Designing a nanobody against an ArsR regulator from Duganella

A phenylalanine sits on a helix of this target, with an isoleucine beside it and a tyrosine about a turn along. The protein is an ArsR-family transcriptional regulator from Duganella, possibly just one domain of it, and the binder is a nanobody. Every structure and binding outcome here comes from computation, not measurement.

The target: MKTLTTITTCDEDQFIQYSRRVARLIDQGSELPEESHIMFGDPADLLKLLRADNRALFSAIKDHPGSVSDIAEHLQRQPNAVQRDINELERFGIVAIEKRLIPDHGYVEEVHLTAKRFKLEADLI

The starting nanobody: QVQLQESGGGLVQAGGSLRLSCAASGNTSSLHYMGWYRQAPGKEREFVAAIRIDNRTTYADSVKGRFTISRDNAKNTVYLQMNSLKPEDTAVYYCASLQYGYWGQGTQVTVSS

Structure prediction before any mutation:
Amino acid sequence: MKTLTTITTCDEDQFIQYSRRVARLIDQGSELPEESHIMFGDPADLLKLLRADNRALFSAIKDHPGSVSDIAEHLQRQPNAVQRDINELERFGIVAIEKRLIPDHGYVEEVHLTAKRFKLEADLI
Amino acid sequence: QVQLQESGGGLVQAGGSLRLSCAASGNTSSLHYMGWYRQAPGKEREFVAAIRIDNRTTYADSVKGRFTISRDNAKNTVYLQMNSLKPEDTAVYYCASLQYGYWGQGTQVTVSS
């Protein structure tokens, strides 16, 4: 689990500059930062993360990592809706879904955050 | 943990085409931000192409119009279609997950006259 993930926007030139910086660090044998980045091209995608349902979902996962059913019960939400939101957060890299083998029960899925902190930054202009 | 394996490199005549593949295994949530880089002997590793989670693509000027990056999420695989290859495209090509700093071991592409 990462210490910090920064969620931000970047345009094409910024993305290329970031990519070149990472390549230089690797070529120099430098250790990459322990922090990770999620970069959207469209600021509207960042705004989706600030919806109230997502904030409650982040808190529920942080405090009670577990199955989708357990998280949905805690939030008093329909499991199908919680599953859709969790799948979107997994696509963004904010949550991970791990399979654990439980003897006599088979595999269960556990949802957890991928970082201890998430920082959201954006240039609106 | 993510492991990246490149394939599809080789020797090709100028003007030819190759398709590189990068298969990812392990934690697939780390693949939302994938790219290709290349390094010719004696040169710095340079950016070639990238694809973001929203499928927006970005290319280096030297390859625009000739190379195409794509992704198959069901197979956790990223592709680089390289057309109209030139001798200056000769390099070791690396696949990368830039979100977490994972890199493959590289695949050699050699373009002969």

Numbering runs sequentially along each chain, without an antibody scheme. Mutations are always in the nanobody, and each mutant is built on and compared with the best design so far. The starting design has no reliable predicted position on the target.

1. Does Y59I, in CDR2, leave predicted binding better or worse? Neither; it looks about equal. With either the aromatic ring or the branched aliphatic side chain, the nanobody finds no convincing placement, so there are no contacts to interpret. The starting design stays.

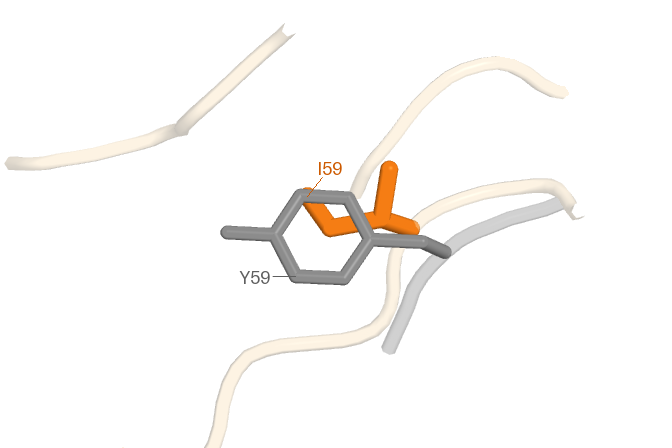
Y59I, with the old side chain in gray and the new in orange; target residues, blue in these close-ups, are too distant to appear. These views use one predicted model apiece and draw its polar contacts as dashes; the text goes by what most predictions agree on, which may be fewer bonds.

2. What is the predicted effect of A50F, also in CDR2? Neutral. A methyl group becomes a large ring, but the complex remains too uncertain to say what it touches. Alanine stays.

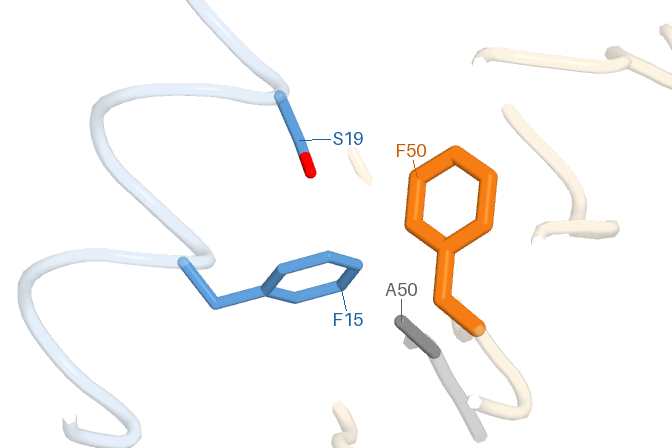
A50F with target F15 and S19.

3. Does G101Y, in CDR3, help or hurt in the model? It helps. The nanobody now has a credible pose, with the tyrosine against target V22 and P33. Glycine has no side chain to offer these nonpolar residues, so the ring plausibly supplies an anchor. G101Y is carried forward.

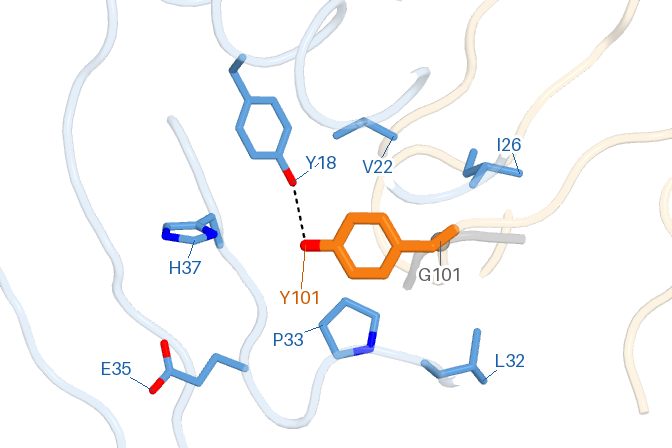
G101Y with target Y18, V22, I26, L32 and P33.

4. Is binding expected to be better or worse with H32S, in CDR1? About the same. Histidine rests against target R91 and G93, while the smaller serine only grazes R91, F92 and G93. Nanobody I53 gains contact with target F40, perhaps offsetting the loss. Histidine stays.

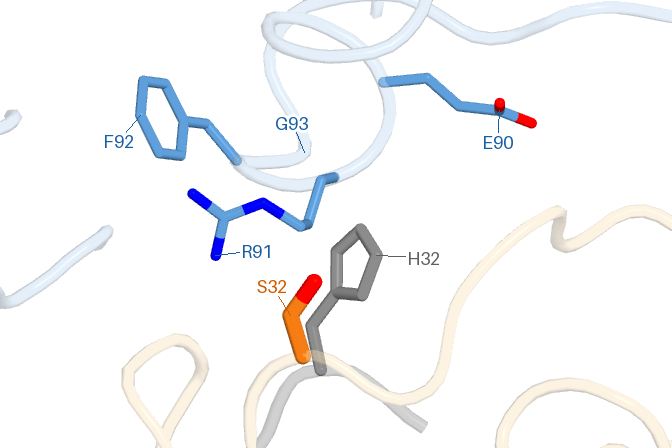
H32S with target E90, R91, F92 and G93.

5. What does Y100I in CDR3 do to modelled binding? Little. Both side chains merely brush target L32. Nanobody F47 picks up target I16 and Y101 picks up target L25, without a clear benefit, and the mutation is set aside.

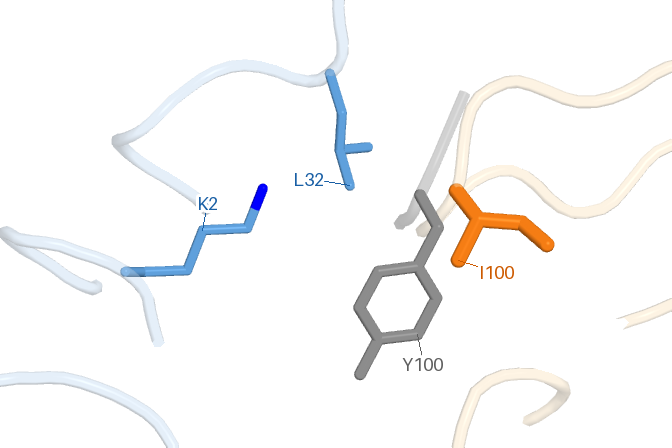
Y100I with target K2 and L32.

6. Does I53L/L98I/Y101G, spanning CDR2 and CDR3, help or hurt predicted binding? It hurts, and the pose becomes unreliable. Beforehand, I53 lies against target R91 and F92, L98 touches target F15 and V22 with a backbone hydrogen bond to Y18, and Y101 covers target V22 and P33. Losing that tyrosine is a natural suspect given mutant 3, but the mutations are not separated here. None is kept.

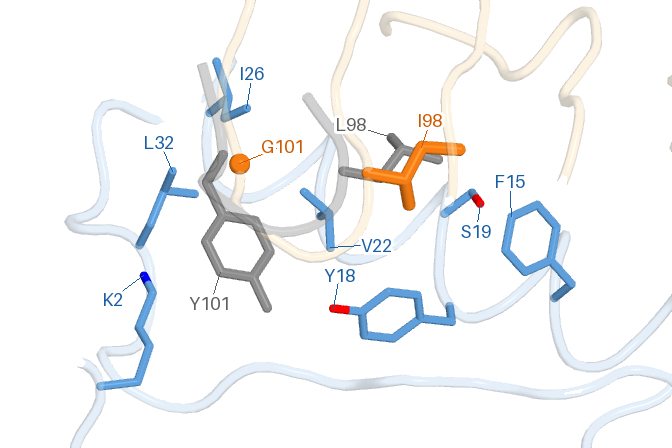
L98I and Y101G with target F15, Y18, V22, I26 and L32.

7. Does A50Y leave the modelled binding better or worse? Worse. Alanine fits against target F15, and with tyrosine the nanobody no longer docks convincingly. There is probably too little room for a ring; A50F would not have revealed that, having no pose to lose. Alanine stays.

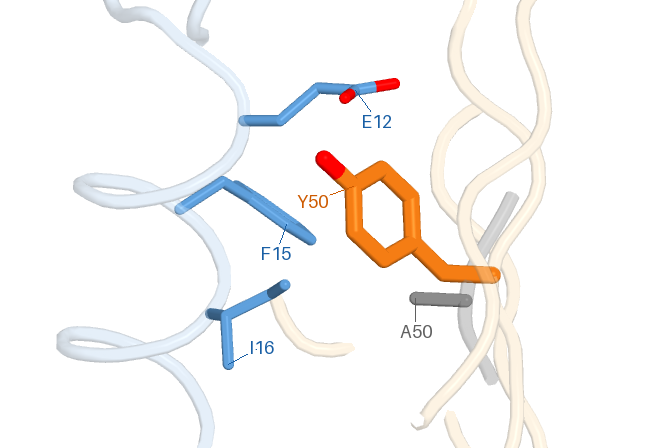
A50Y with target E12, F15 and I16.

8. What is the predicted effect of L98F/Y101W/Y102F, all in CDR3? Negative. F98 keeps target F15 and reaches S19, but loses V22 and the backbone hydrogen bond to Y18. W101 adds target L25 and L32 to the tyrosine's partners, while position 102 still skims target I26. Elsewhere, nanobody F47 and I53 gain target I16 and F40. Broader nonpolar contact is apparently not enough, though no single mutation can be blamed. All are dropped.

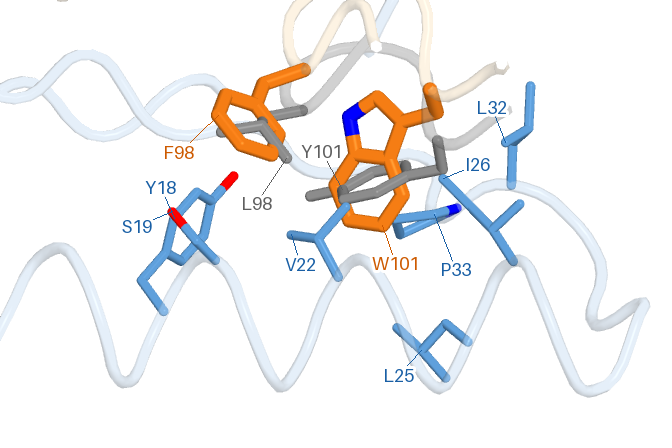
Y101W and L98F with target Y18, S19, V22, L25 and P33.

9. Does I53P help or hurt in the prediction? It helps. Isoleucine leans on target R91 and F92; proline keeps the F92 contact and makes a backbone hydrogen bond to R91. Nanobody H32 also reaches target E90. Proline restricts the backbone and may hold CDR2 in a shape that suits this helix end. It is kept.

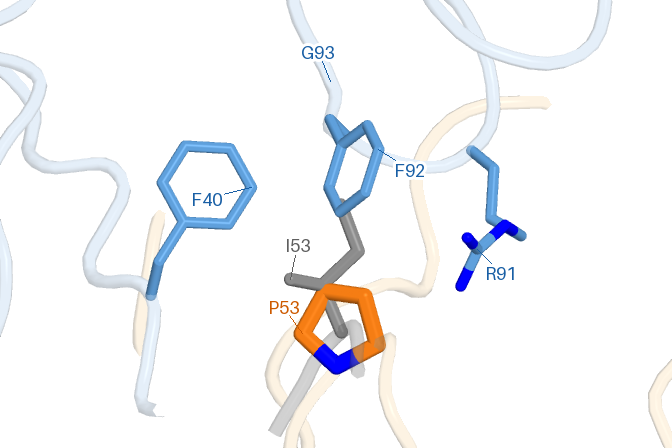
I53P with target F40, R91, F92 and G93.

10. Is predicted binding better or worse with Y33I/L98I/Y100W, in CDR1 and CDR3? Better. I33 keeps target F15 but gives up the tyrosine's contacts with I38 and M39, including a hydrogen bond to the M39 backbone, which nanobody R52 now bonds instead. I98 rests against target Y18, whereas leucine touched F15 and S19 and hydrogen-bonded Y18 through its backbone. W100 settles against target K2 and T114, where tyrosine made only glancing contacts. Nanobody P53 gains packing with target R91, and H32 loses its packing with E90. The credit cannot be divided, and all three go forward.

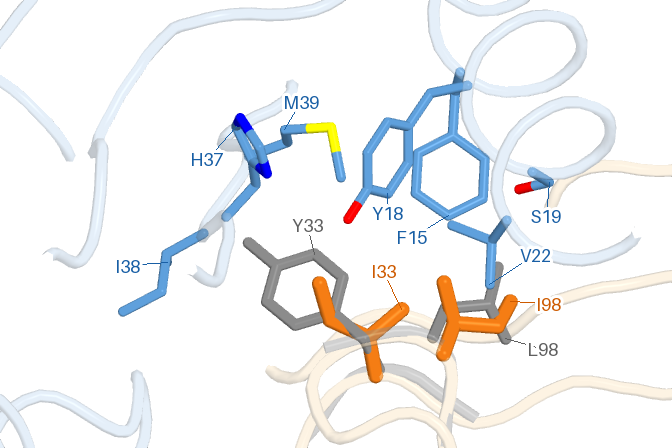
Y33I and L98I with target F15, Y18, V22, I38 and M39.

11. What is the computed effect of H32S on this updated design? Positive. Histidine hydrogen-bonds the backbone of target E90 and touches G93; serine bonds the backbone of F92 instead. Nanobody Q99 gains a hydrogen bond to target S36, and Y101 reaches target K2. The same mutation was neutral in mutant 4, so the changed neighbors at 33 and 53 may be what lets the short hydroxyl find a partner. Serine is kept.

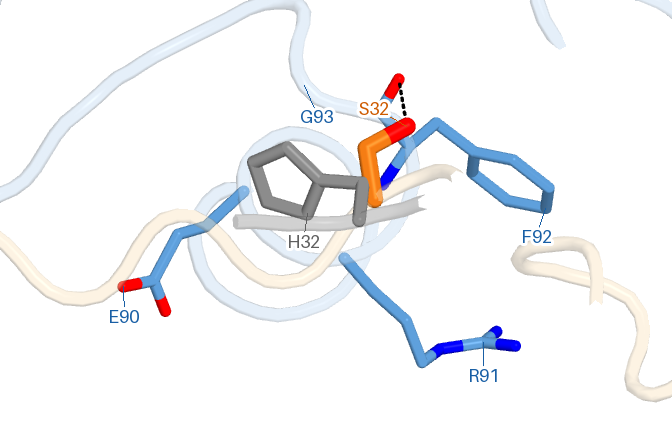
H32S with target E90, R91, F92 and G93.

12. Does P53L help or hurt modelled binding? It hurts. Leucine still touches target R91 and F92, but the backbone hydrogen bond to R91 disappears. So do the bonds from nanobody S32 and Q99 to target F92 and S36, and F47's contact with target I16, although nanobody R45 gains a backbone bond to target D27. As with isoleucine, greasy contact seems a poor substitute for proline's geometry. Proline stays.

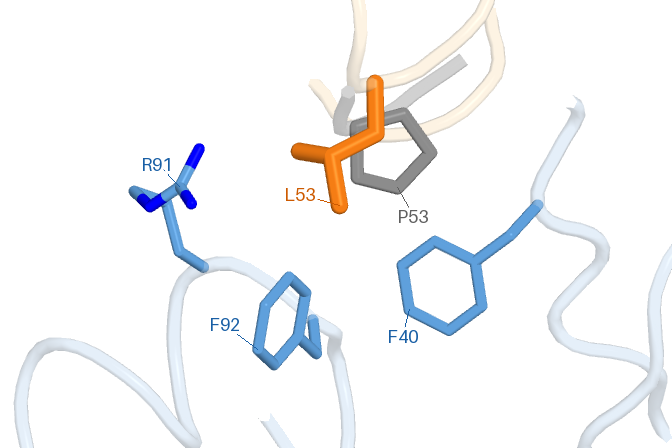
P53L with target F40, R91 and F92.

13. Does T58I, in CDR2, leave predicted binding better or worse? Far worse. Both side chains sit against target E12, F15 and I16, but only threonine can hydrogen-bond E12. Replacing its hydroxyl with hydrocarbon beside a carboxylate is probably costly. Nanobody Y101 also loses target K2 and I26, and Q99 loses S36. A new salt bridge from nanobody K64 to E12 does not make up for it, and threonine stays.

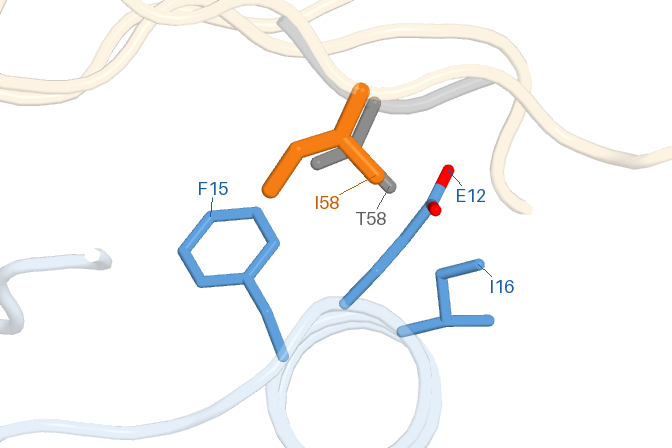
T58I with target E12, F15 and I16.

14. What is the expected effect of Q99N, in CDR3? Neutral. Glutamine hydrogen-bonds target S36; the shorter asparagine bonds S36 through its own backbone and also reaches the backbone of target H37. Nanobody T28 takes over from S29 in bonding target E90, and packing is gained in CDR1 but lost at F47 and Y101. It looks like an even trade, and glutamine stays.

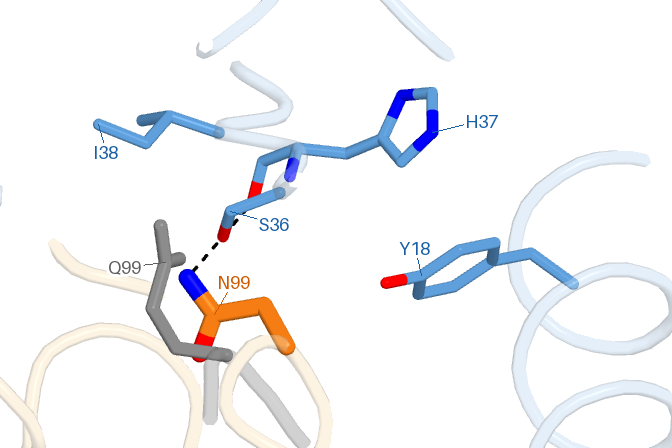
Q99N with target Y18, S36, H37 and I38.

15. Does D54G, in CDR2, help or hurt in the model? Neither. Aspartate hydrogen-bonds the backbone of target G41 but sits near the similarly charged target D45, and glycine removes both interactions, which may cancel. Nanobody R56 gains a salt bridge to target E12, Q99 switches from target S36 to G93, and P53 and W103 lose hydrogen bonds. Aspartate stays.

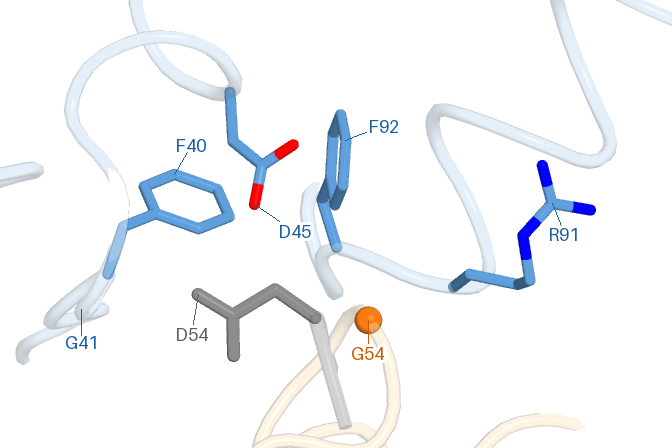
D54G with target F40, G41, D45, R91 and F92.

16. Is binding predicted to be better or worse with Y102R, in CDR3? Worse. Either residue only brushes target I26, so direct contacts do not explain it. Nanobody S29, Q99 and Y101 lose target E90, S36 and K2 respectively, suggesting an indirect shift in the loops. Tyrosine stays.

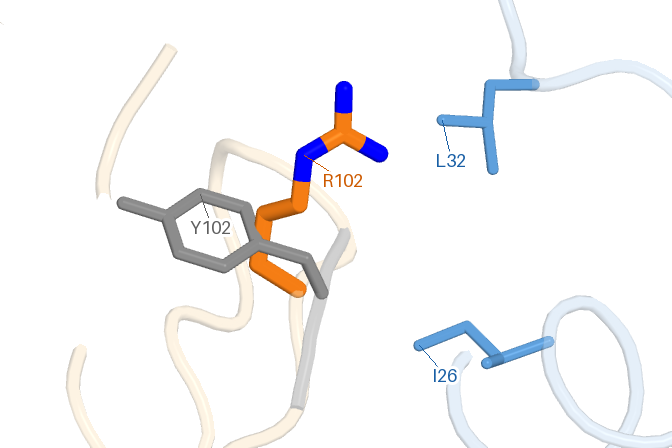
Y102R with target I26 and L32.

The best design overall is mutant 11, carrying H32S/Y33I/I53P/L98I/Y100W/G101Y. Its predicted binding is far better than the starting design's, though the modelled interface is only moderately confident.

Its sequence: QVQLQESGGGLVQAGGSLRLSCAASGNTSSLSIMGWYRQAPGKEREFVAAIRPDNRTTYADSVKGRFTISRDNAKNTVYLQMNSLKPEDTAVYYCASIQWYYWGQGTQVTVSS

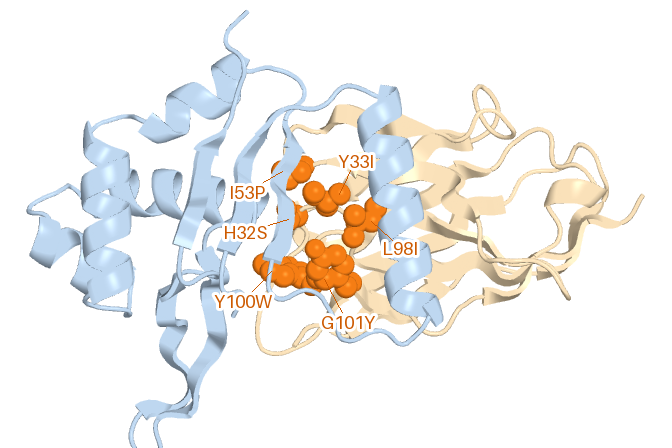
The final complex, with the target in pale blue, the nanobody in pale orange and the mutated side chains as orange spheres.

So what does this target want? The predictions favor covering the helix around target F15 with nanobody I33, a small A50, R52 and T58, whose hydroxyl pairs with target E12. They favor an aromatic anchor at 101, where tyrosine lies across target V22, I26, L32 and P33 and hydrogen-bonds Y18 and the E35 backbone. Near target R91 and F92, they favor a rigid proline at 53 and, in this setting, a short polar serine at 32. I98 and W100 add nonpolar contact, though their benefit is seen only together with I33. Framework residues Y37, R45, F47 and W103 meet the same helix from target I16 to D27, but are never varied.

Positions 54 and 99 look more forgiving. The predictions argue against tyrosine at 50, leucine at 53, arginine at 102, enlarging 98 and 101 together with Y102F, and above all replacing the hydroxyl at 58 with hydrocarbon.